The target is the HTH-type transcriptional regulator GlnR from Actinomycetes.

Target sequence: MLIGKLAEASGVSPRSLRYYEEQGLIRSDRTFGGWRDFDPSTVERVVMIQHLFAAGLSSLTIGELLPCLEASPEERTGVMERLLAEEVERLEAKRRDLDREIDTLQALRSDVALPDRTNH

Starting minibinder: SSEEWFESYLASLAIIVRRAHEEVAERVRAAGSEEGAEAILREGEEALPELIEFLRRRFERKEAERRRQ

The predicted pose of the binder on its target:
């Protein structure tokens, strides 16, 4: 279907659909006339992408999540194992960043003069 | 298996919710005004339940289709 029909079927503006394609979230083939031609299954994908953007997710994050959300029964175990491994790795990186922040704050606490136990 | 399919759905939902909260928080920290920050929070709070409901309905439809086959 052409971009105008995709917009009508999905309720998403042609401008947003161009953006989704630029971000690699949807793909089109070209007709002999050079127009974009979208597979009809793209309607459901566009609707899902719109919900993900509305919830505040970035295009990068949406691109990482789409394979899991669209995995066939035959693909799901492998896709899920990869997604979970990547998420654990991401969370571990955030934990290391938090640990550095905590270390910084603890060093600042050590430098601040507080009433203490030295009055013995 | 169908147990693995359900576990995949739950894991995906948990990741989506966590990332949505994190990315909304980043936008709030970057907001140039209290009014901008409040708007970002309100939009996220309104949109996230709709996303969860959309994903739930989609999962139920896909699962019903699998049972028929």
């Amino acid at each position: 279907m052409l971009i105008g029909k995709l917009a009508e079927a999905s309720g998403v503006s042609p401008r947003s659909l161009r953006y989704y394609e630029e971000q690699g979230l949807i793909r089109s083939d070209r007709t002999f006339g050079g127009w974009r031609d979208f597979d009809p299954s793209t309607v459901e994908r566009v609707v899902m992408i719109q919900h993900l953007f509305a919830a505040g997710l970035s295009s990068l994050t949406i691109g990482e999540l789409l394979p899991c959300l669209e995995a066939s029964p035959e693909e799901r175990t492998g896709v899920m194992e990869r997604l979970l491994a990547e998420e654990v790795e991401r969370l571990e990186a955030k934990r290391r960043d938090l640990d550095r922040e905590i270390d910084t704050l603890q060093a600042l606490r050590s430098d601040v003069a507080l009433p203490d136990r030295t009055n013995h | 298996s169908s147990e693995e399919w359900f576990e995949s759905y739950l894991a995906s939902l948990a990741i989506i919710v966590r990332r949505a909260h994190e990315e909304v928080a980043e936008r709030v920290r970057a907001a140039g005004s209290e009014e901008g920050a409040e708007a970002i929070l309100r939009e996220g709070e309104e949109a996230l339940p709709e996303l969860i409901e959309f994903l739930r309905r989609r999962f139920e439809r896909k699962e019903a289709e699998r049972r028929r086959q």

All structures and effects here are computed predictions, not measurements, and real binding may differ.

The first candidate, R18->H + R19->H, makes the modelled interaction much weaker, so the starting design remains the running best. Binder R19 forms salt bridges with target E64 and E87, despite lying near the target's positive R90. Both histidines hydrogen bond to E87, but the bridges vanish. Shorter, mostly neutral side chains probably suit this acidic pair less well.

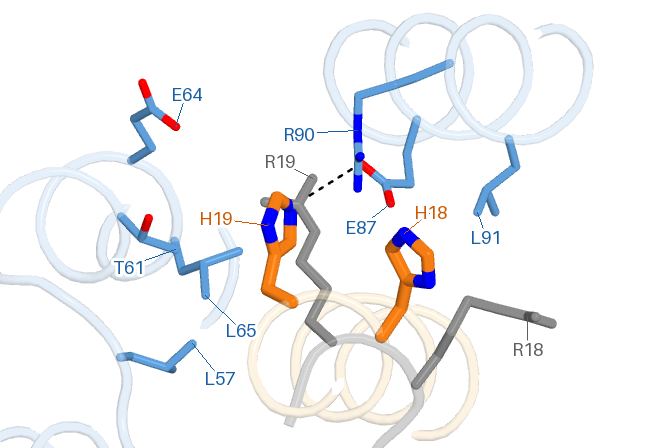
R18->H + R19->H near target E64, E87 and L91, with old side chains gray, new ones orange and target residues blue. Throughout, dashed lines are the polar contacts of just the one model drawn; only those that persist from model to model count as bonds in the text.

With E22->I + E23->R, the predicted interaction weakens sharply, and the binder cannot be placed reliably. Binder E22 only grazes the target, whereas E23 hydrogen bonds to target S58 and T61, including the S58 backbone. Arginine cannot accept hydrogen bonds as a carboxylate does, which may explain the loss.

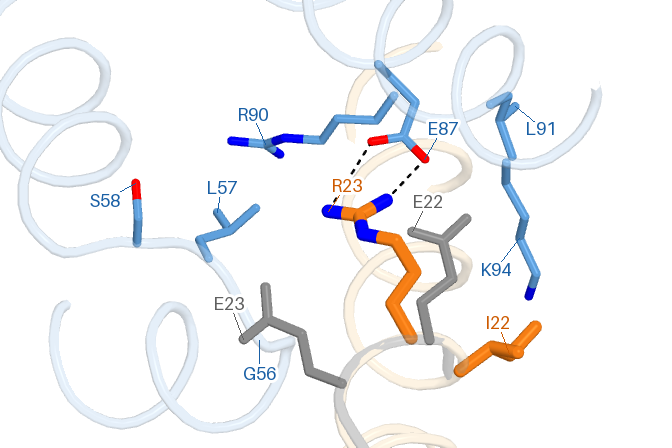
E22->I + E23->R beside target L57, S58, L91 and K94.

E50->K + R58->F leaves the modelled strength about the same and is not kept. Binder position 50 skims target H51 either way. F58 gives up a salt bridge to target E44 and a hydrogen bond to the L69 backbone, but rests against E44 and M48. New packing of binder I16 on target L52 and binder F59 on target L69 may compensate.

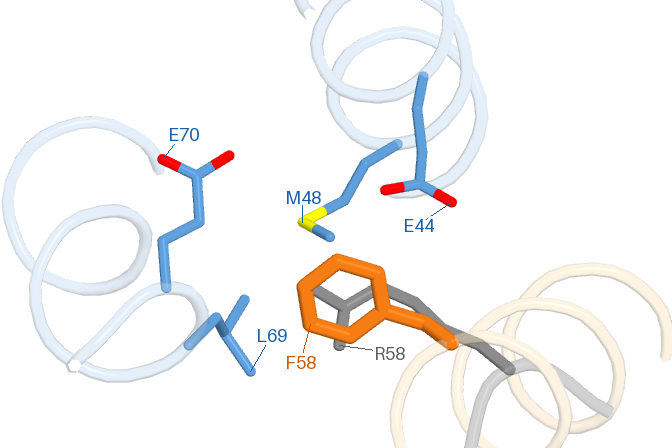
R58->F among target E44, M48 and L69.

A20->F + F54->I brings a large drop in predicted binding, with no dependable pose. In the running best, binder A20 sits against target L57, and binder F54 covers target V47, M48 and H51. A ring could crowd the first site, while isoleucine may underfill the second.

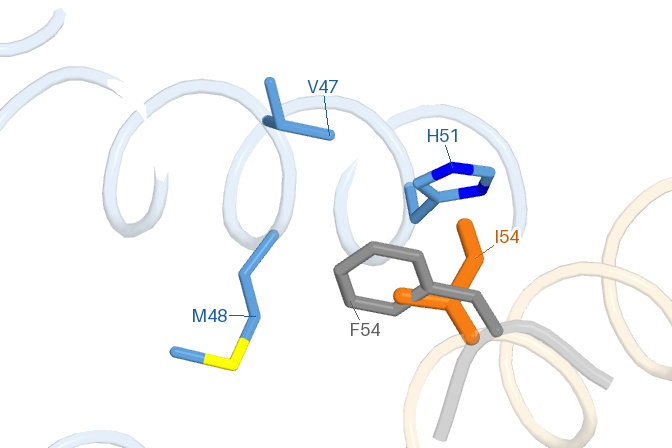
F54->I overlaid on the earlier pose, by target V47, M48 and H51.

For R19->L + R58->H, the modelled interaction is essentially unchanged, and the running best stands. Binder L19 still touches target T61 but loses both salt bridges, while binder R18 picks up one with target E87, perhaps covering the loss. On the second helix, H58 hydrogen bonds to target E44 and preserves arginine's contacts with M48 and the L69 backbone.

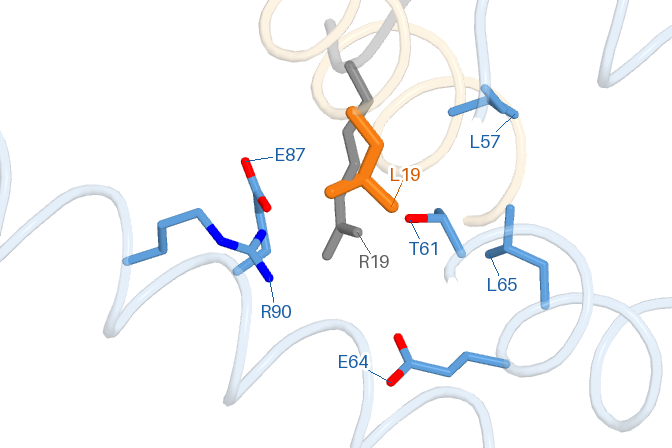
R19->L near target T61, E64 and E87.

E22->Q + K62->Y weakens the modelled interaction. Binder position 22 stays at the fringe, and Y62 trades lysine's glancing contact with target E44 for packing on target P73. That added contact does not explain the decline, though removing two charges might matter.

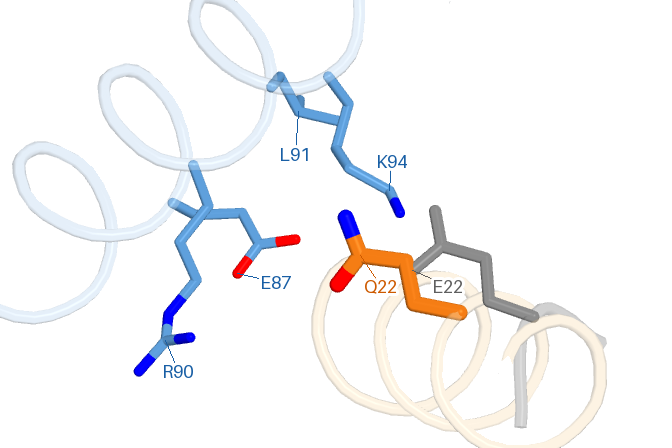
E22->Q beside target E87, L91 and K94.

Predicted binding falls steeply with R19->Y + L51->Q, and the binder's placement becomes uncertain. Besides removing the R19 salt bridges, this puts a polar amide where binder L51 nestles against target H51, L52 and A55. That largely nonpolar patch probably prefers leucine.

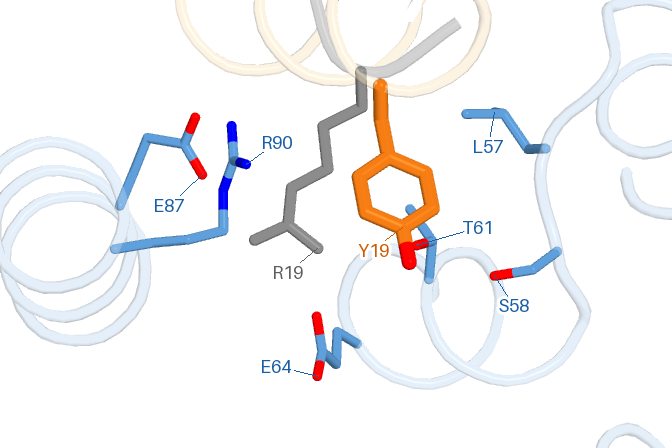
R19->Y overlaid on the earlier pose, near target T61, E64 and E87.

S12->N + K62->E gives a weaker modelled interaction. Binder N12 packs against target M80, which serine only brushed, and binder E62 forms a salt bridge with target R76. These gains leave the result unexplained, although an acid near target E44 could be unfavorable.

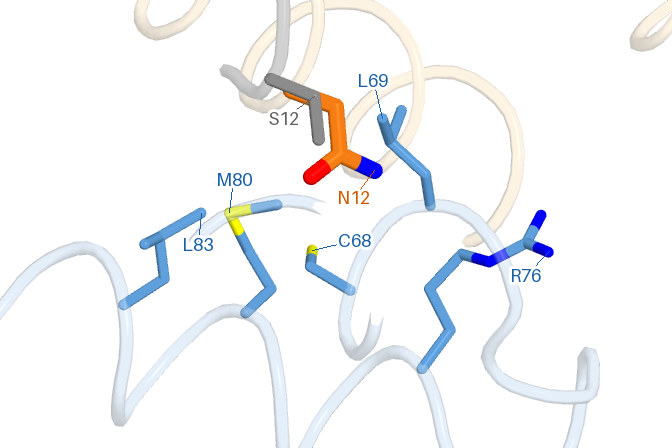
S12->N by target C68, R76 and M80.

After I16->L + L51->R, the modelled interaction is far weaker, with no trustworthy arrangement of the complex. Binder I16 normally lies against target L65 and L69, and leucine changes its shape. Putting a charge at binder position 51, against target L52 and A55, looks more disruptive, but the two effects cannot be separated.

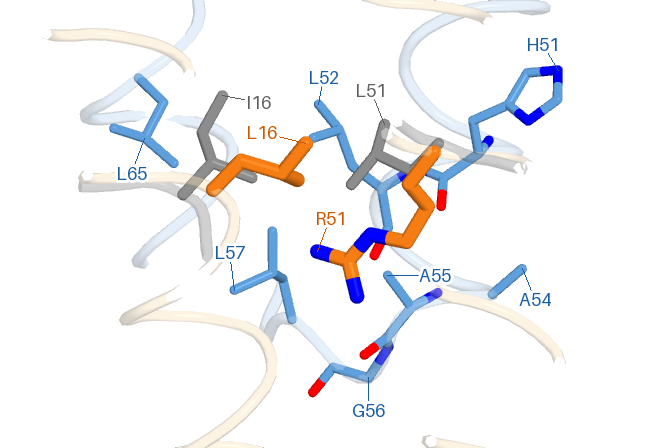
I16->L + L51->R overlaid on the earlier pose, by target H51, L52, A55 and L65.

I16->N + A47->Q greatly weakens predicted binding and leaves the pose unresolved. Asparagine would bring a polar group to target L65 and L69, while glutamine needs more room than binder A47 occupies against target A54. Either could spoil the fit.

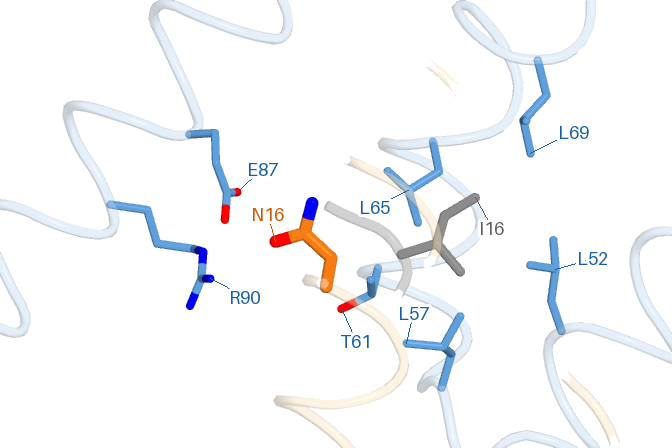
I16->N overlaid on the earlier pose, near target L52, L65 and L69.

With R19->L + K62->I, the modelled interaction gets much weaker. Binder L19 now hardly reaches target L57, T61 and L65, and binder I62 has no lasting contact. Since R19->L was tolerated alongside R58->H, its partner substitution seems to matter, although K62's faint contact with target E44 does little to explain so large a loss.

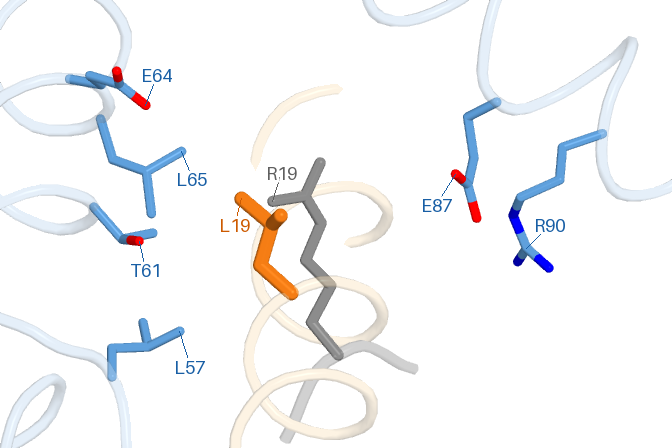
R19->L among target L57, T61 and L65.

E22->W + F54->S costs a great deal of predicted binding strength, and no reliable pose emerges. Serine is probably too small and polar to replace the binder's ring against target V47, M48 and H51. A bulky tryptophan near target L91 and K94 may add to the damage.

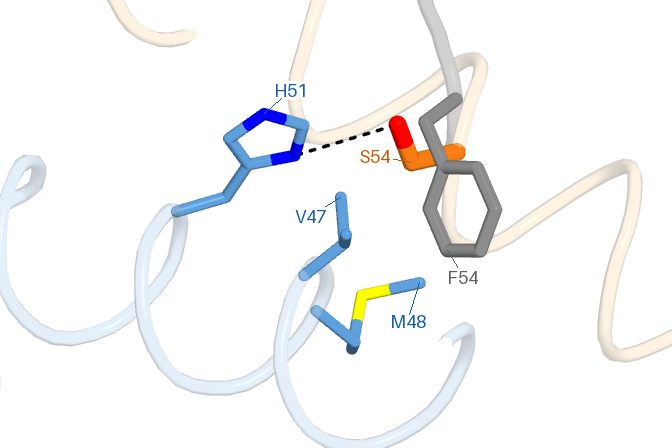
F54->S facing target V47, M48 and H51.

S8->I + I16->V makes the modelled interaction stronger and becomes the running best. Binder S8 scarcely met target M80, whereas I8 packs against both M80 and R76. Binder V16 keeps target L69 but lets go of L65. The added nonpolar contact at position 8 is a plausible source of the gain, though neither substitution is tested alone.

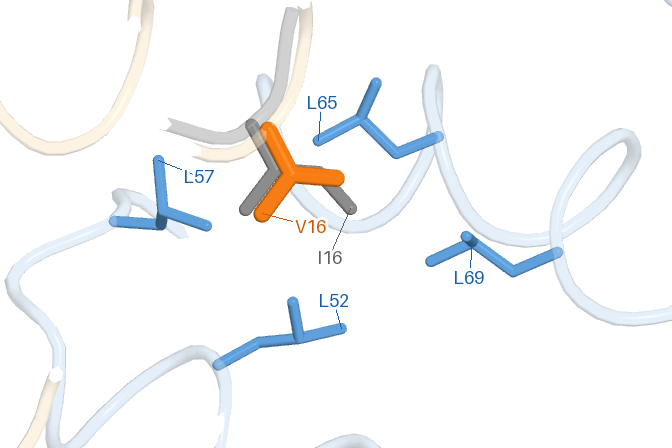
I16->V near target L65 and L69.

On this new background, R18->Y + E23->H leaves the modelled interaction far weaker. Binder Y18 lies against target L91 just as arginine did. Binder H23 retains a hydrogen bond to target T61 but loses those to S58, suggesting that glutamate's hold on this loop matters.

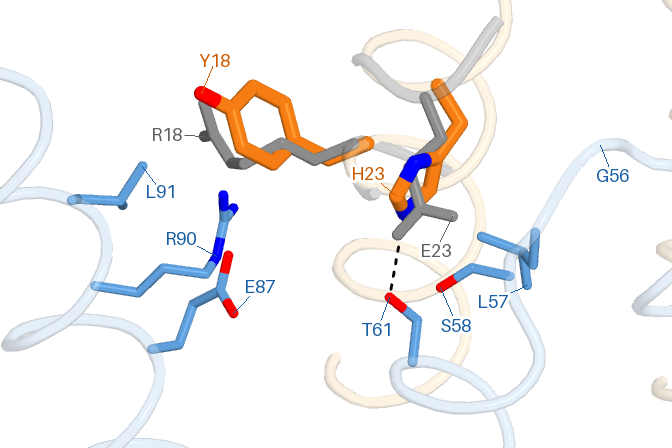
R18->Y + E23->H beside target S58, T61 and L91.

A large loss of predicted strength follows W5->E + F54->I. Binder E5 exchanges tryptophan's packing on target P73 and R76 for a salt bridge to R76. Binder I54 no longer reaches target V47, and binder R58 loses its polar links to target E44 and L69. New contacts with target L69 and E70 elsewhere apparently cannot make up for this.

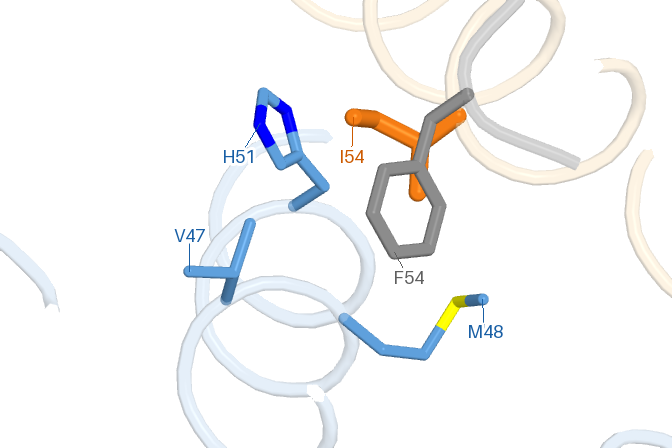
F54->I against target V47, M48 and H51.

The modelled interaction gets weaker with W5->F + E23->T. Binder F5 preserves the contacts with target P73 and R76. Binder T23 touches target G56 and L57 but forms none of glutamate's hydrogen bonds, probably because it is too short.

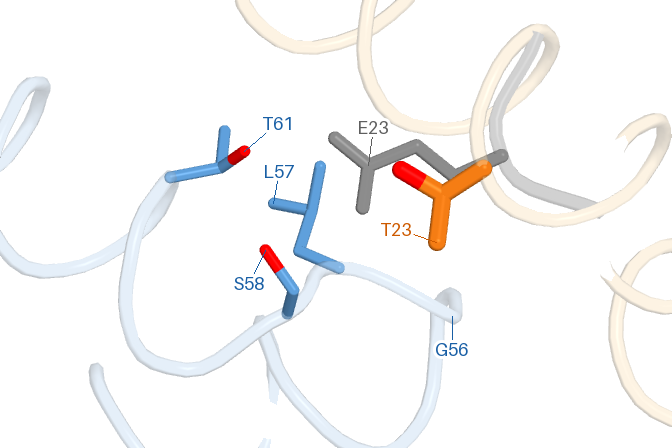
E23->T by target G56, L57, S58 and T61.

Y9->F + R66->Y strengthens the modelled interaction and is kept. Binder position 9 has no persistent target contact with either ring. Y66 settles against target P73, where arginine had no stable partner, and binder K62 gains a salt bridge with target E44. Aromatic rings pack well on proline, which may explain the gain, but an indirect contribution from F9 remains possible.

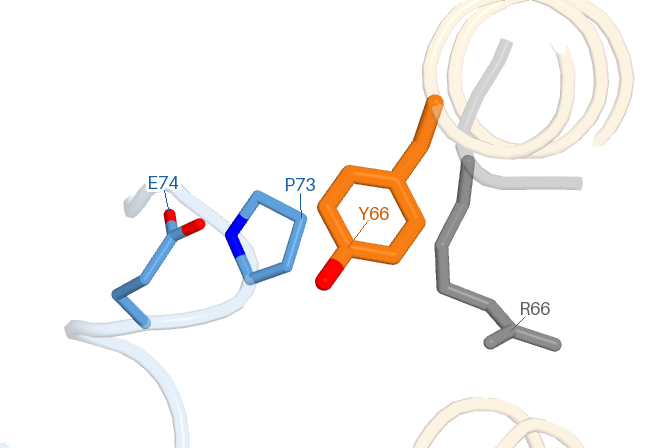
R66->Y next to target P73 and E74.

The best design overall carries S8->I + Y9->F + I16->V + R66->Y, and its modelled interaction is much stronger than that of the starting design.

Final sequence: SSEEWFEIFLASLAIVVRRAHEEVAERVRAAGSEEGAEAILREGEEALPELIEFLRRRFERKEAEYRRQ

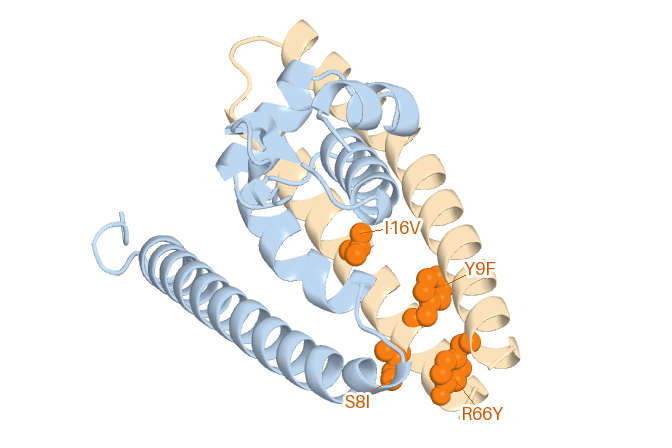
The final complex, with the target pale blue, the binder pale orange and the substituted side chains as orange spheres.

For GlnR, the predictions favor a nonpolar face spread across both binder helices. It has F54 against target V47, M48 and H51, leucine at binder position 51 against target L52 and A55, and an aliphatic residue such as valine at 16 against target L69. Small alanines at binder positions 20 and 47 fit against target L57 and A54. Binder W5, I8 and Y66 extend the packing over target P73, R76 and M80.

Among polar contacts, the predictions favor binder E23 for hydrogen bonds to target S58 and T61, arginines at binder 18 and 19 near target E87 and E64, and basic residues at binder 58, 61 and 62 around target E44. Positions 19 and 58 tolerate some replacements in certain pairings. Because substitutions came in pairs, what to avoid is an inference: polar residues at binder 16 or 51, bulk at 20 or 47, and the loss of E23, K62 or the ring at 54.